User: A phenylalanine on one of its strands marks the binding site of this target, a DUF1659 domain-containing protein from Tissierella. We start with a helical minibinder of 92 residues.

Target: MAIDVLKEKLTLRLEFDDGVVNGKQKVHPKTFAQIKTTADDLNLHAAAKTIASLQNRPLLKVQRIETTSLIEE

Starting binder: GKDEEEARRAIKIIIKIYRKILRRFAKKAKKGGEDEEEVEARKAAFQDIVENAIEQVKENPSKAGKIAKKLAKAAQALYGIPPPDEEDEDED

The two are predicted to dock like this:
């Protein structure tokens, strides 16, 4: 028995700094769905920094969210 | 001025990139049978970036080329969309 792994989808989630309110850090999330599943982490992080420069907002966090299927042959 | 011409050229490039991204989303939506709200949410994320890029080009025409190049790099990294043709389509 063999199990195949299929990368179904990739989502990039960024968190931007939205200031401090009542002593609490506020974040603004932005989600980019349907990223090509072959994208590596280095390129995703570089793209996140480039996007942040276009938004004029400090980038706090970069998250890769991947969904895979486990398929029996 | 020349800065204004470069700004208009950069905006055309930015719009071309955005249309390619929208075409990609439309292809995937057909296969997935996704509802209209999900499709709109995906469009909105990148639409905001495109609108900001155009606004920045209008506010800083001298940086128009850099802004368009940044957007092209991001689109290529995220979606595999090739950068716009270097041979200018500005023959109108």

How do they meet?

Expert: All structures and binding verdicts here come from computation, not measurement. The binder's second helix covers that residue, target Phe32, its first reaches target Gln34, and its third lies against a target helix. Each round makes substitutions in the best binder so far, the incumbent.

User: Binder Asp48 forms a salt bridge with target Lys30, and Lys70 touches target Thr50 and Leu54 while hydrogen-bonding to Ser53. Does Asp48Ser/Lys70Ile cost us any binding?

Expert: Yes, the predicted loss is large, so the starting design stays. No reliable pose emerges. Removing charged partners for the target may be responsible, but the substitutions can't be judged separately.

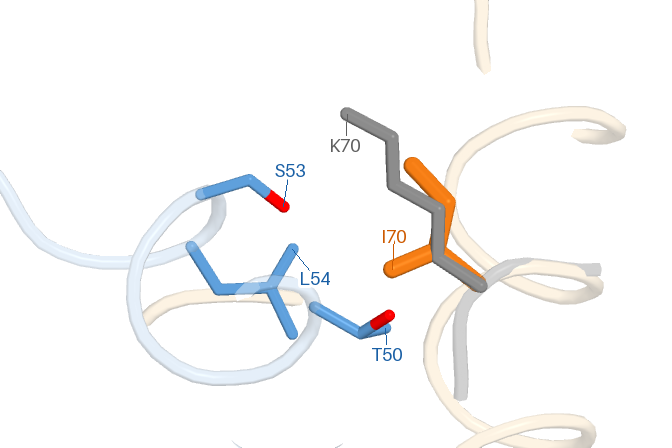
Lys70Ile beside target Thr50, Ser53 and Leu54, with the old side chain gray, the new one orange and target residues blue. In every panel, a dashed line is a polar contact in that particular model; some don't hold up in repeat predictions, and the text doesn't count them.

User: Binder Ala45 grazes target Lys30, Thr31 and Phe32, while Ile49 rests on target Phe32, Ile51, Leu54 and Gln55. Would binding be better or worse after Ala45Pro/Ile49Val?

Expert: Better, by prediction, and this becomes the incumbent. Pro45 sits against target Thr31 and Phe32, and Val49 keeps only Phe32. The pair may seat the second helix more snugly on the strand.

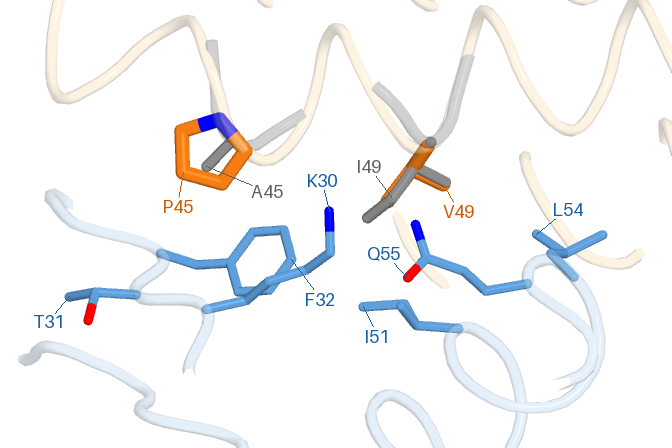
Ile49Val and Ala45Pro with target Lys30, Thr31, Phe32, Ile51, Leu54 and Gln55.

User: Binder Gly33, in the second helix, has no lasting target contact. Assess whether Gly33Asp is likely to gain or lose affinity.

Expert: Likely neither; predicted affinity holds and the incumbent stays. The aspartate finds no steady partner either.

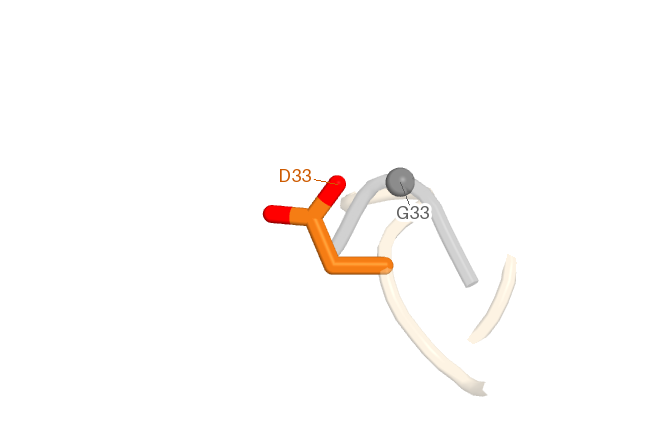
Gly33Asp, with no target residue near enough to draw.

User: Binder Phe46 leans on target Phe32. Rate Phe46Trp as a modification.

Expert: Beneficial, the prediction says, and it is carried forward. Tryptophan keeps that contact, and its broader ring probably buries more nonpolar surface. Elsewhere, binder Pro45 reaches target Lys30, Leu78 reaches target Leu12, and Tyr79 hydrogen-bonds to the backbone of target Ala33.

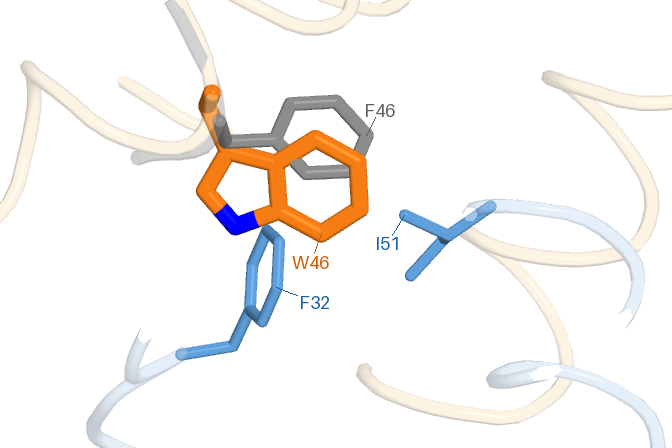
Phe46Trp with target Phe32 and Ile51.

User: In the third helix, Leu71 touches target Leu54. Leu78 meets target Leu12, Ile35 and Ala47 and shares a backbone hydrogen bond with Lys36. Tyr79 lies on target Gln34 and Ile35, bonded to Ala33. Does Leu71Tyr/Leu78Tyr/Tyr79Phe cost us anything?

Expert: Yes, predicted binding falls sharply, and the incumbent stands. There is no trustworthy pose to inspect. Tyrosines may crowd spaces that suit leucine, and phenylalanine lacks the hydroxyl of Tyr79.

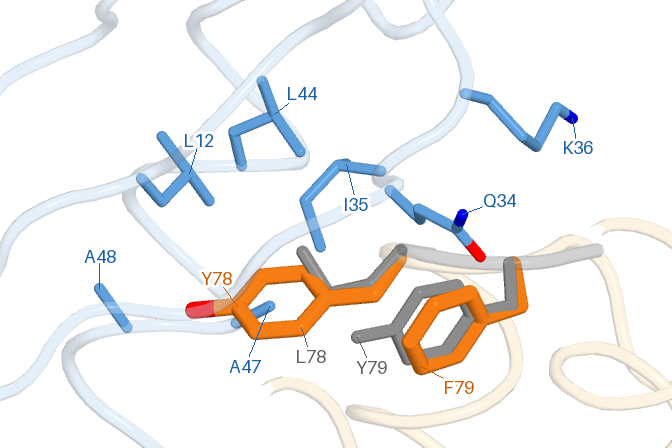
Leu78Tyr and Tyr79Phe among target Leu12, Gln34, Ile35, Lys36, Leu44, Ala47 and Ala48.

User: Binder Arg42 lies against target Ala33 and Gln34, Pro45 covers target Lys30 to Phe32, and Gln56 hydrogen-bonds to the backbone of target Leu54. Better or worse after Arg42Gln/Pro45Glu/Gln56Lys?

Expert: Better in the model, giving a new incumbent. Gln42 hydrogen-bonds to the backbone of target Thr31 and Ala33. Glu45 bonds to the Thr31 backbone too and forms a salt bridge with target Lys30, while Lys56 rests on target Leu54. Binder Glu38 gains a bond to target Gln34, though Lys70 loses its bond to target Ser53. Satisfying the strand's polar groups may explain the gain, but no single substitution can claim it.

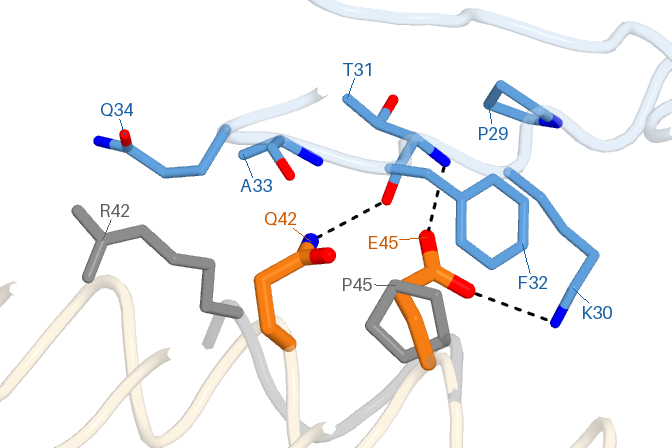
Pro45Glu and Arg42Gln along target Pro29 to Gln34.

User: Binder Lys28, in the first helix, now only brushes target Gln34. Assess Lys28Ser for a gain or loss of affinity.

Expert: Probably neither, as modelled, so Lys28 stays. Serine hydrogen-bonds to target Gln34, but perhaps that merely replaces a bond to water.

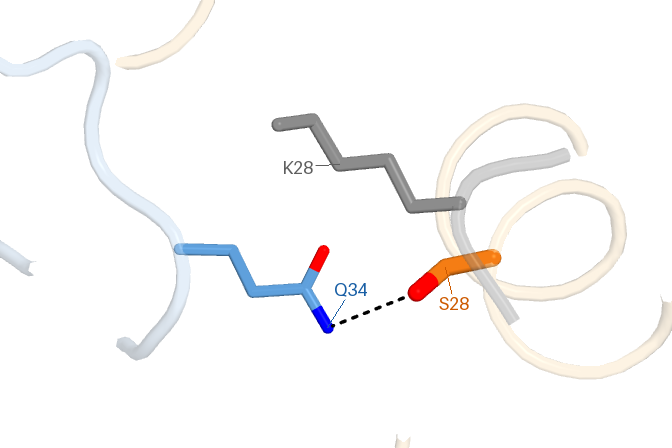
Lys28Ser beside target Gln34.

User: Nearby, binder Arg24 hydrogen-bonds to the backbone of target Gln34. Rate Arg24Phe.

Expert: Neutral, by prediction, and not adopted. The ring hardly reaches target Gln34, and other contacts shift both ways, suggesting the arginine's bond is dispensable.

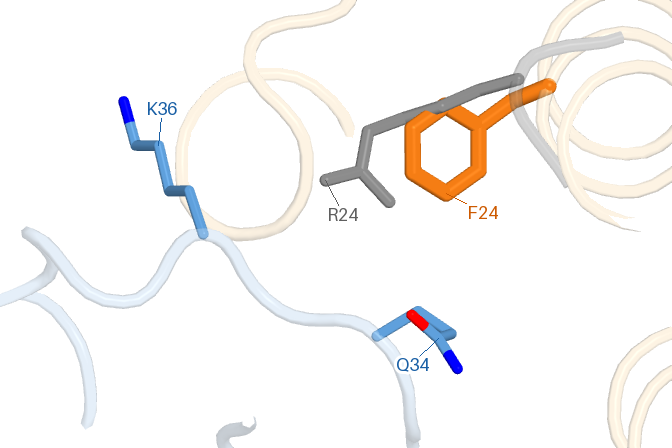
Arg24Phe near target Gln34 and Lys36.

User: Binder Gln76 skims target Lys36. Leu78 holds target Ile35, Ala47 and the Lys36 backbone, and Tyr79 covers target Gln34 and Ile35. Does Gln76Phe/Leu78His/Tyr79Gln cost us binding?

Expert: Yes, a great deal is predicted to go, so the incumbent remains. Phe76 finds no steady contact. His78 keeps target Ala47 and bonds to the Asn43 backbone but gives up Ile35 and Lys36, and Gln79 only skims the loop. Polar replacements probably leave greasy target Ile35 poorly covered.

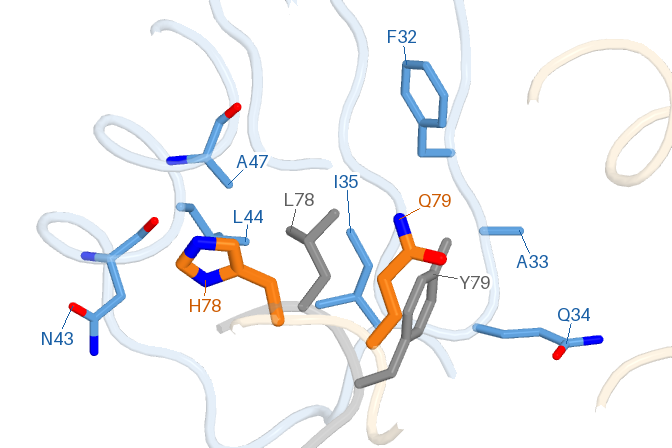
Leu78His and Tyr79Gln with target Phe32 to Ile35, Asn43, Leu44 and Ala47.

User: Binder Glu38 touches target Ala33 and bonds to Gln34, Lys70 grazes target Thr50, and Ala74 meets target Ala47 and Thr50. Better or worse after Glu38Arg/Lys70Phe/Ala74Leu?

Expert: Neither; computed binding is similar and the incumbent is kept. Arg38 lets go of the target, while Phe70 settles on target Thr50 and Leu74 adds target Ile51. Extra nonpolar contact may offset the lost bond.

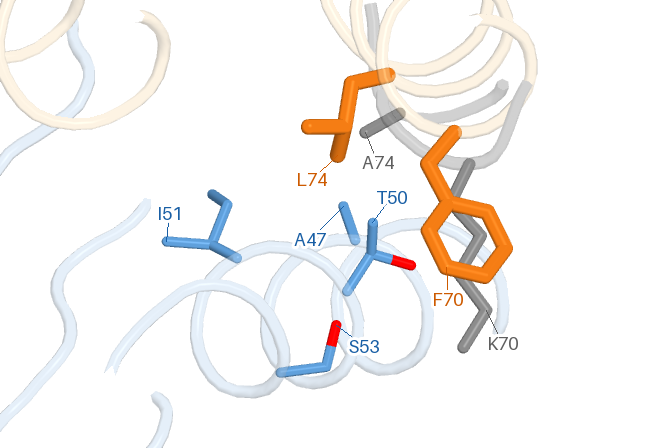
Ala74Leu and Lys70Phe facing target Ala47, Thr50, Ile51 and Ser53.

User: Binder Gln42 touches target Phe32 and Ala33 and bonds to the backbone of Thr31 and Ala33. Assess whether Gln42Leu gains or loses affinity.

Expert: It is predicted to gain, and takes over as incumbent. Leucine gives up those bonds and lies across target Phe32, Ala33 and Gln34, while binder Tyr79 regains its bond to the Ala33 backbone. Nonpolar cover seems to be worth more here than hydrogen bonding.

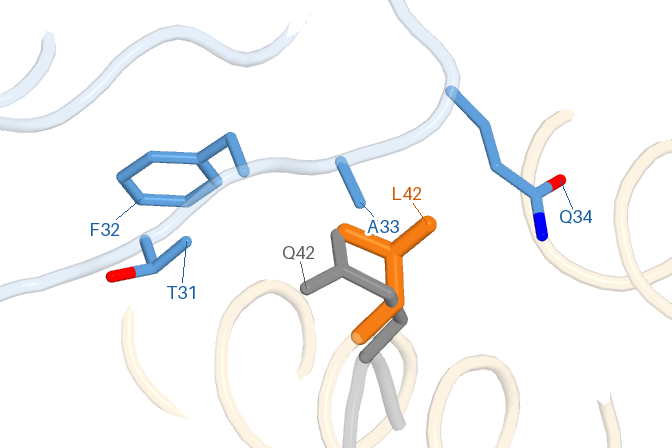
Gln42Leu with target Thr31 to Gln34.

User: Binder Val39 just reaches target Gln34, and Asn52 rests on target Leu54. Rate Val39Ala/Asn52Met.

Expert: Neutral in the model, so neither is kept. Ala39 stays marginal and Met52 extends to target Gln55, probably too peripheral a contact to matter.

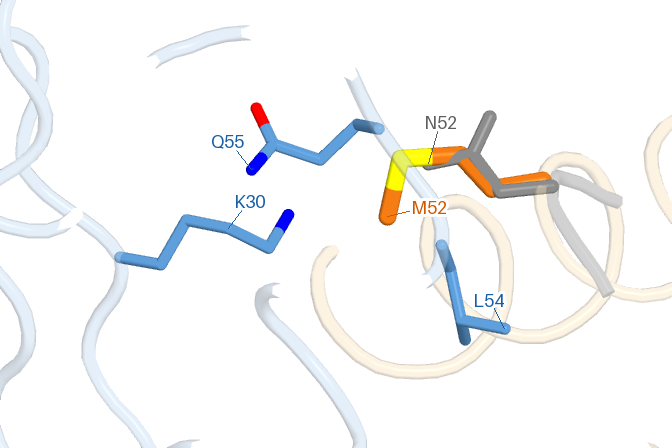
Asn52Met near target Lys30, Leu54 and Gln55.

User: Binder Arg24 bonds to the backbone of target Gln34. Glu38 contacts target Ala33 and Gln34 and now has a salt bridge to Lys9. Tyr79 holds target Ala33 to Ile35. Does Arg24Ala/Glu38Tyr/Tyr79Gln cost us anything?

Expert: Yes, predicted binding drops, and the incumbent stays. Ala24 loses contact, Tyr38 lies on target Ala33 and Gln34 without polar bonds, and Gln79 scarcely meets the loop. Binder Glu34 takes over the bridge to target Lys9. Since positions 24 and 38 tolerated other changes, losing Tyr79 is the leading suspect.

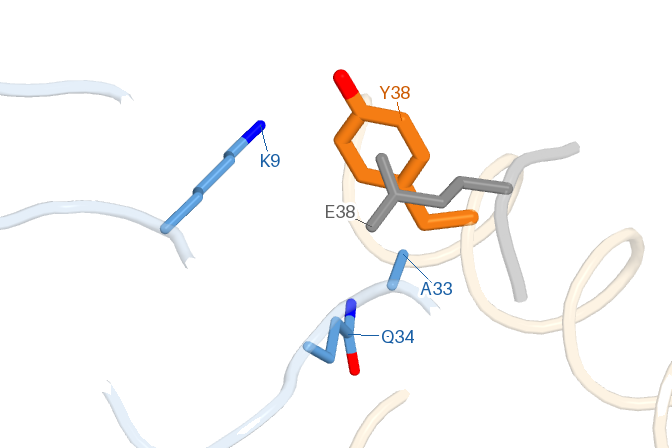
Glu38Tyr with target Lys9, Ala33 and Gln34.

User: Binder Val39 brushes target Gln34, and Lys56 leans on target Leu54. Glu45 touches target Phe32, pairs with Lys30 and bonds to the Thr31 backbone. Better or worse after Val39Thr/Glu45Trp/Lys56Phe?

Expert: Worse, according to the prediction, so it is dropped. Thr39 bonds to target Gln34 and Phe56 keeps target Leu54. Trp45 lies on target Lys30 and Phe32 without polar bonds, while binder Asp48 loses its bridge to Lys30 and Val49 leaves Phe32. The bulky ring may displace its neighbors and leave that lysine unpaired.

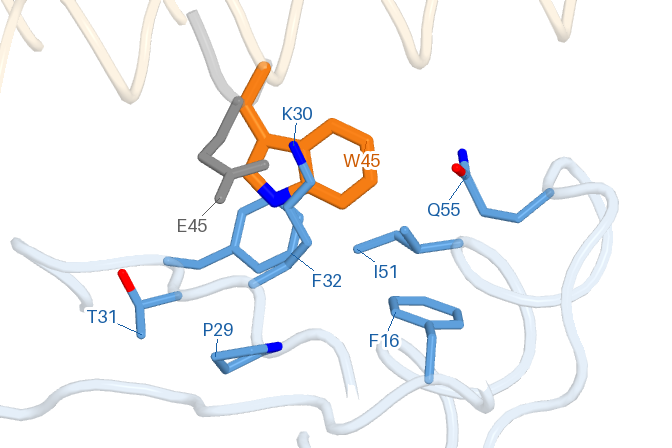
Glu45Trp among target Phe16, Pro29 to Phe32, Ile51 and Gln55.

User: Binder Asp48 pairs with target Lys30, Ile67 grazes target Leu54, and Ala77 sits against target Asn43. Assess Asp48Glu/Ile67Phe/Ala77Glu for affinity.

Expert: Likely to lose affinity, as computed, leaving the incumbent in place. Glu48 keeps the salt bridge, Phe67 rests on target Leu54, and Glu77 bonds to the backbone of target Ala47. However, binder Ala74 loses target Ala47 and Thr50, so the larger side chains may prop the helices apart.

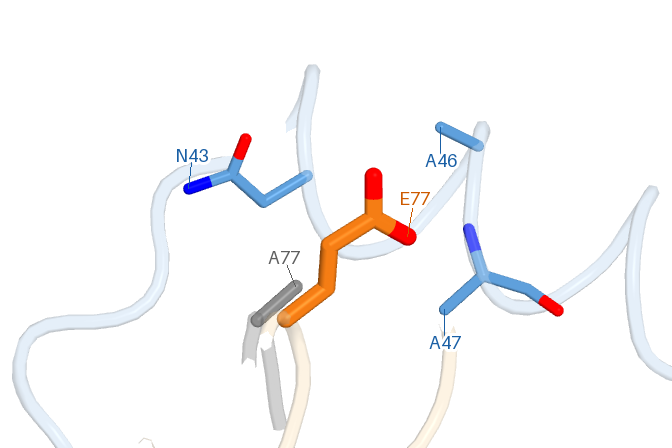
Ala77Glu beside target Asn43, Ala46 and Ala47.

User: Binder Arg24 bonds to the backbone of target Gln34, Lys69 has no steady partner, and Ala77 meets target Asn43. Rate Arg24Phe/Lys69Ala/Ala77Ile.

Expert: Harmful, the model suggests, and not retained. Phe24 brushes target Gln34, Ala69 stays clear, and Ile77 touches target Asn43 and Ala47. Arg24Phe was neutral alone, which points to crowding at position 77. Binder Ala74 again loses contact, but it did with Arg24Phe alone too, so that is weak evidence.

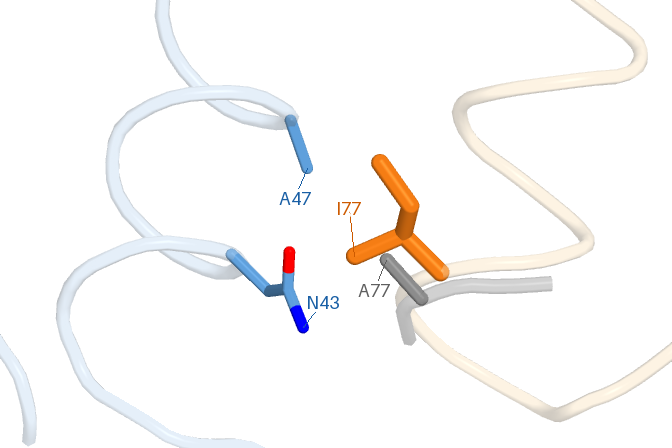
Ala77Ile against target Asn43 and Ala47.

User: Binder Leu42 covers target Phe32 to Gln34, and Asn52 and Lys56 both touch target Leu54. Does Leu42Val/Asn52Leu/Lys56Trp cost us binding?

Expert: No predicted cost, but no gain, so the incumbent holds. Val42 keeps target Ala33 and Gln34 but not Phe32. Leu52 and Trp56 rest on target Leu54, and Trp56 bonds to the backbone of target Ser53. Binder Glu45 loses its salt bridge and backbone bond, so gains and losses may cancel.

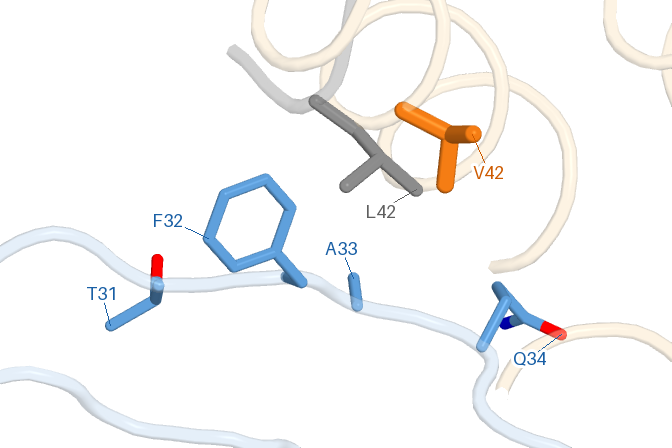
Leu42Val with target Thr31 to Gln34.

User: Which design comes out best, and what does this target want?

Expert: The incumbent that emerged from Gln42Leu, which differs from the start by Arg42Leu/Ala45Glu/Phe46Trp/Ile49Val/Gln56Lys. Its modelled interface is confident and its predicted binding far better.

Final binder: GKDEEEARRAIKIIIKIYRKILRRFAKKAKKGGEDEEEVEALKAEWQDVVENAIEKVKENPSKAGKIAKKLAKAAQALYGIPPPDEEDEDED

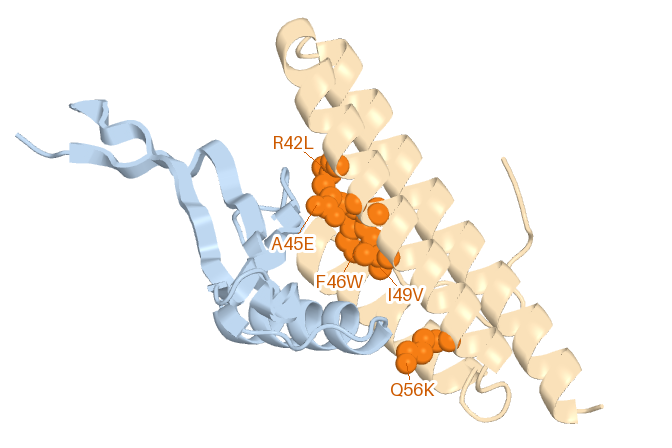
The whole final complex, target pale blue and binder pale orange, with side chains that differ from the start as orange spheres.

The predictions favor nonpolar cover around target Phe32, from tryptophan at binder position 46 and leucine at 42, each supported by a lone substitution, with Val49 alongside. They also favor an acidic partner for target Lys30, supplied by binder Asp48 and Glu45, although the bridge from Glu45 seems expendable.

On the third helix, they favor Leu78 and Tyr79 over target Ile35 and its loop, and a small residue at 77 facing target Asn43. That evidence comes from combined substitutions, so it is less certain. Binder positions 24, 28, 33 and 52 look tolerant. The changes to avoid appear to be polar replacements at 78 and 79, bulk at 77 or 78, and leaving target Lys30 without a countercharge.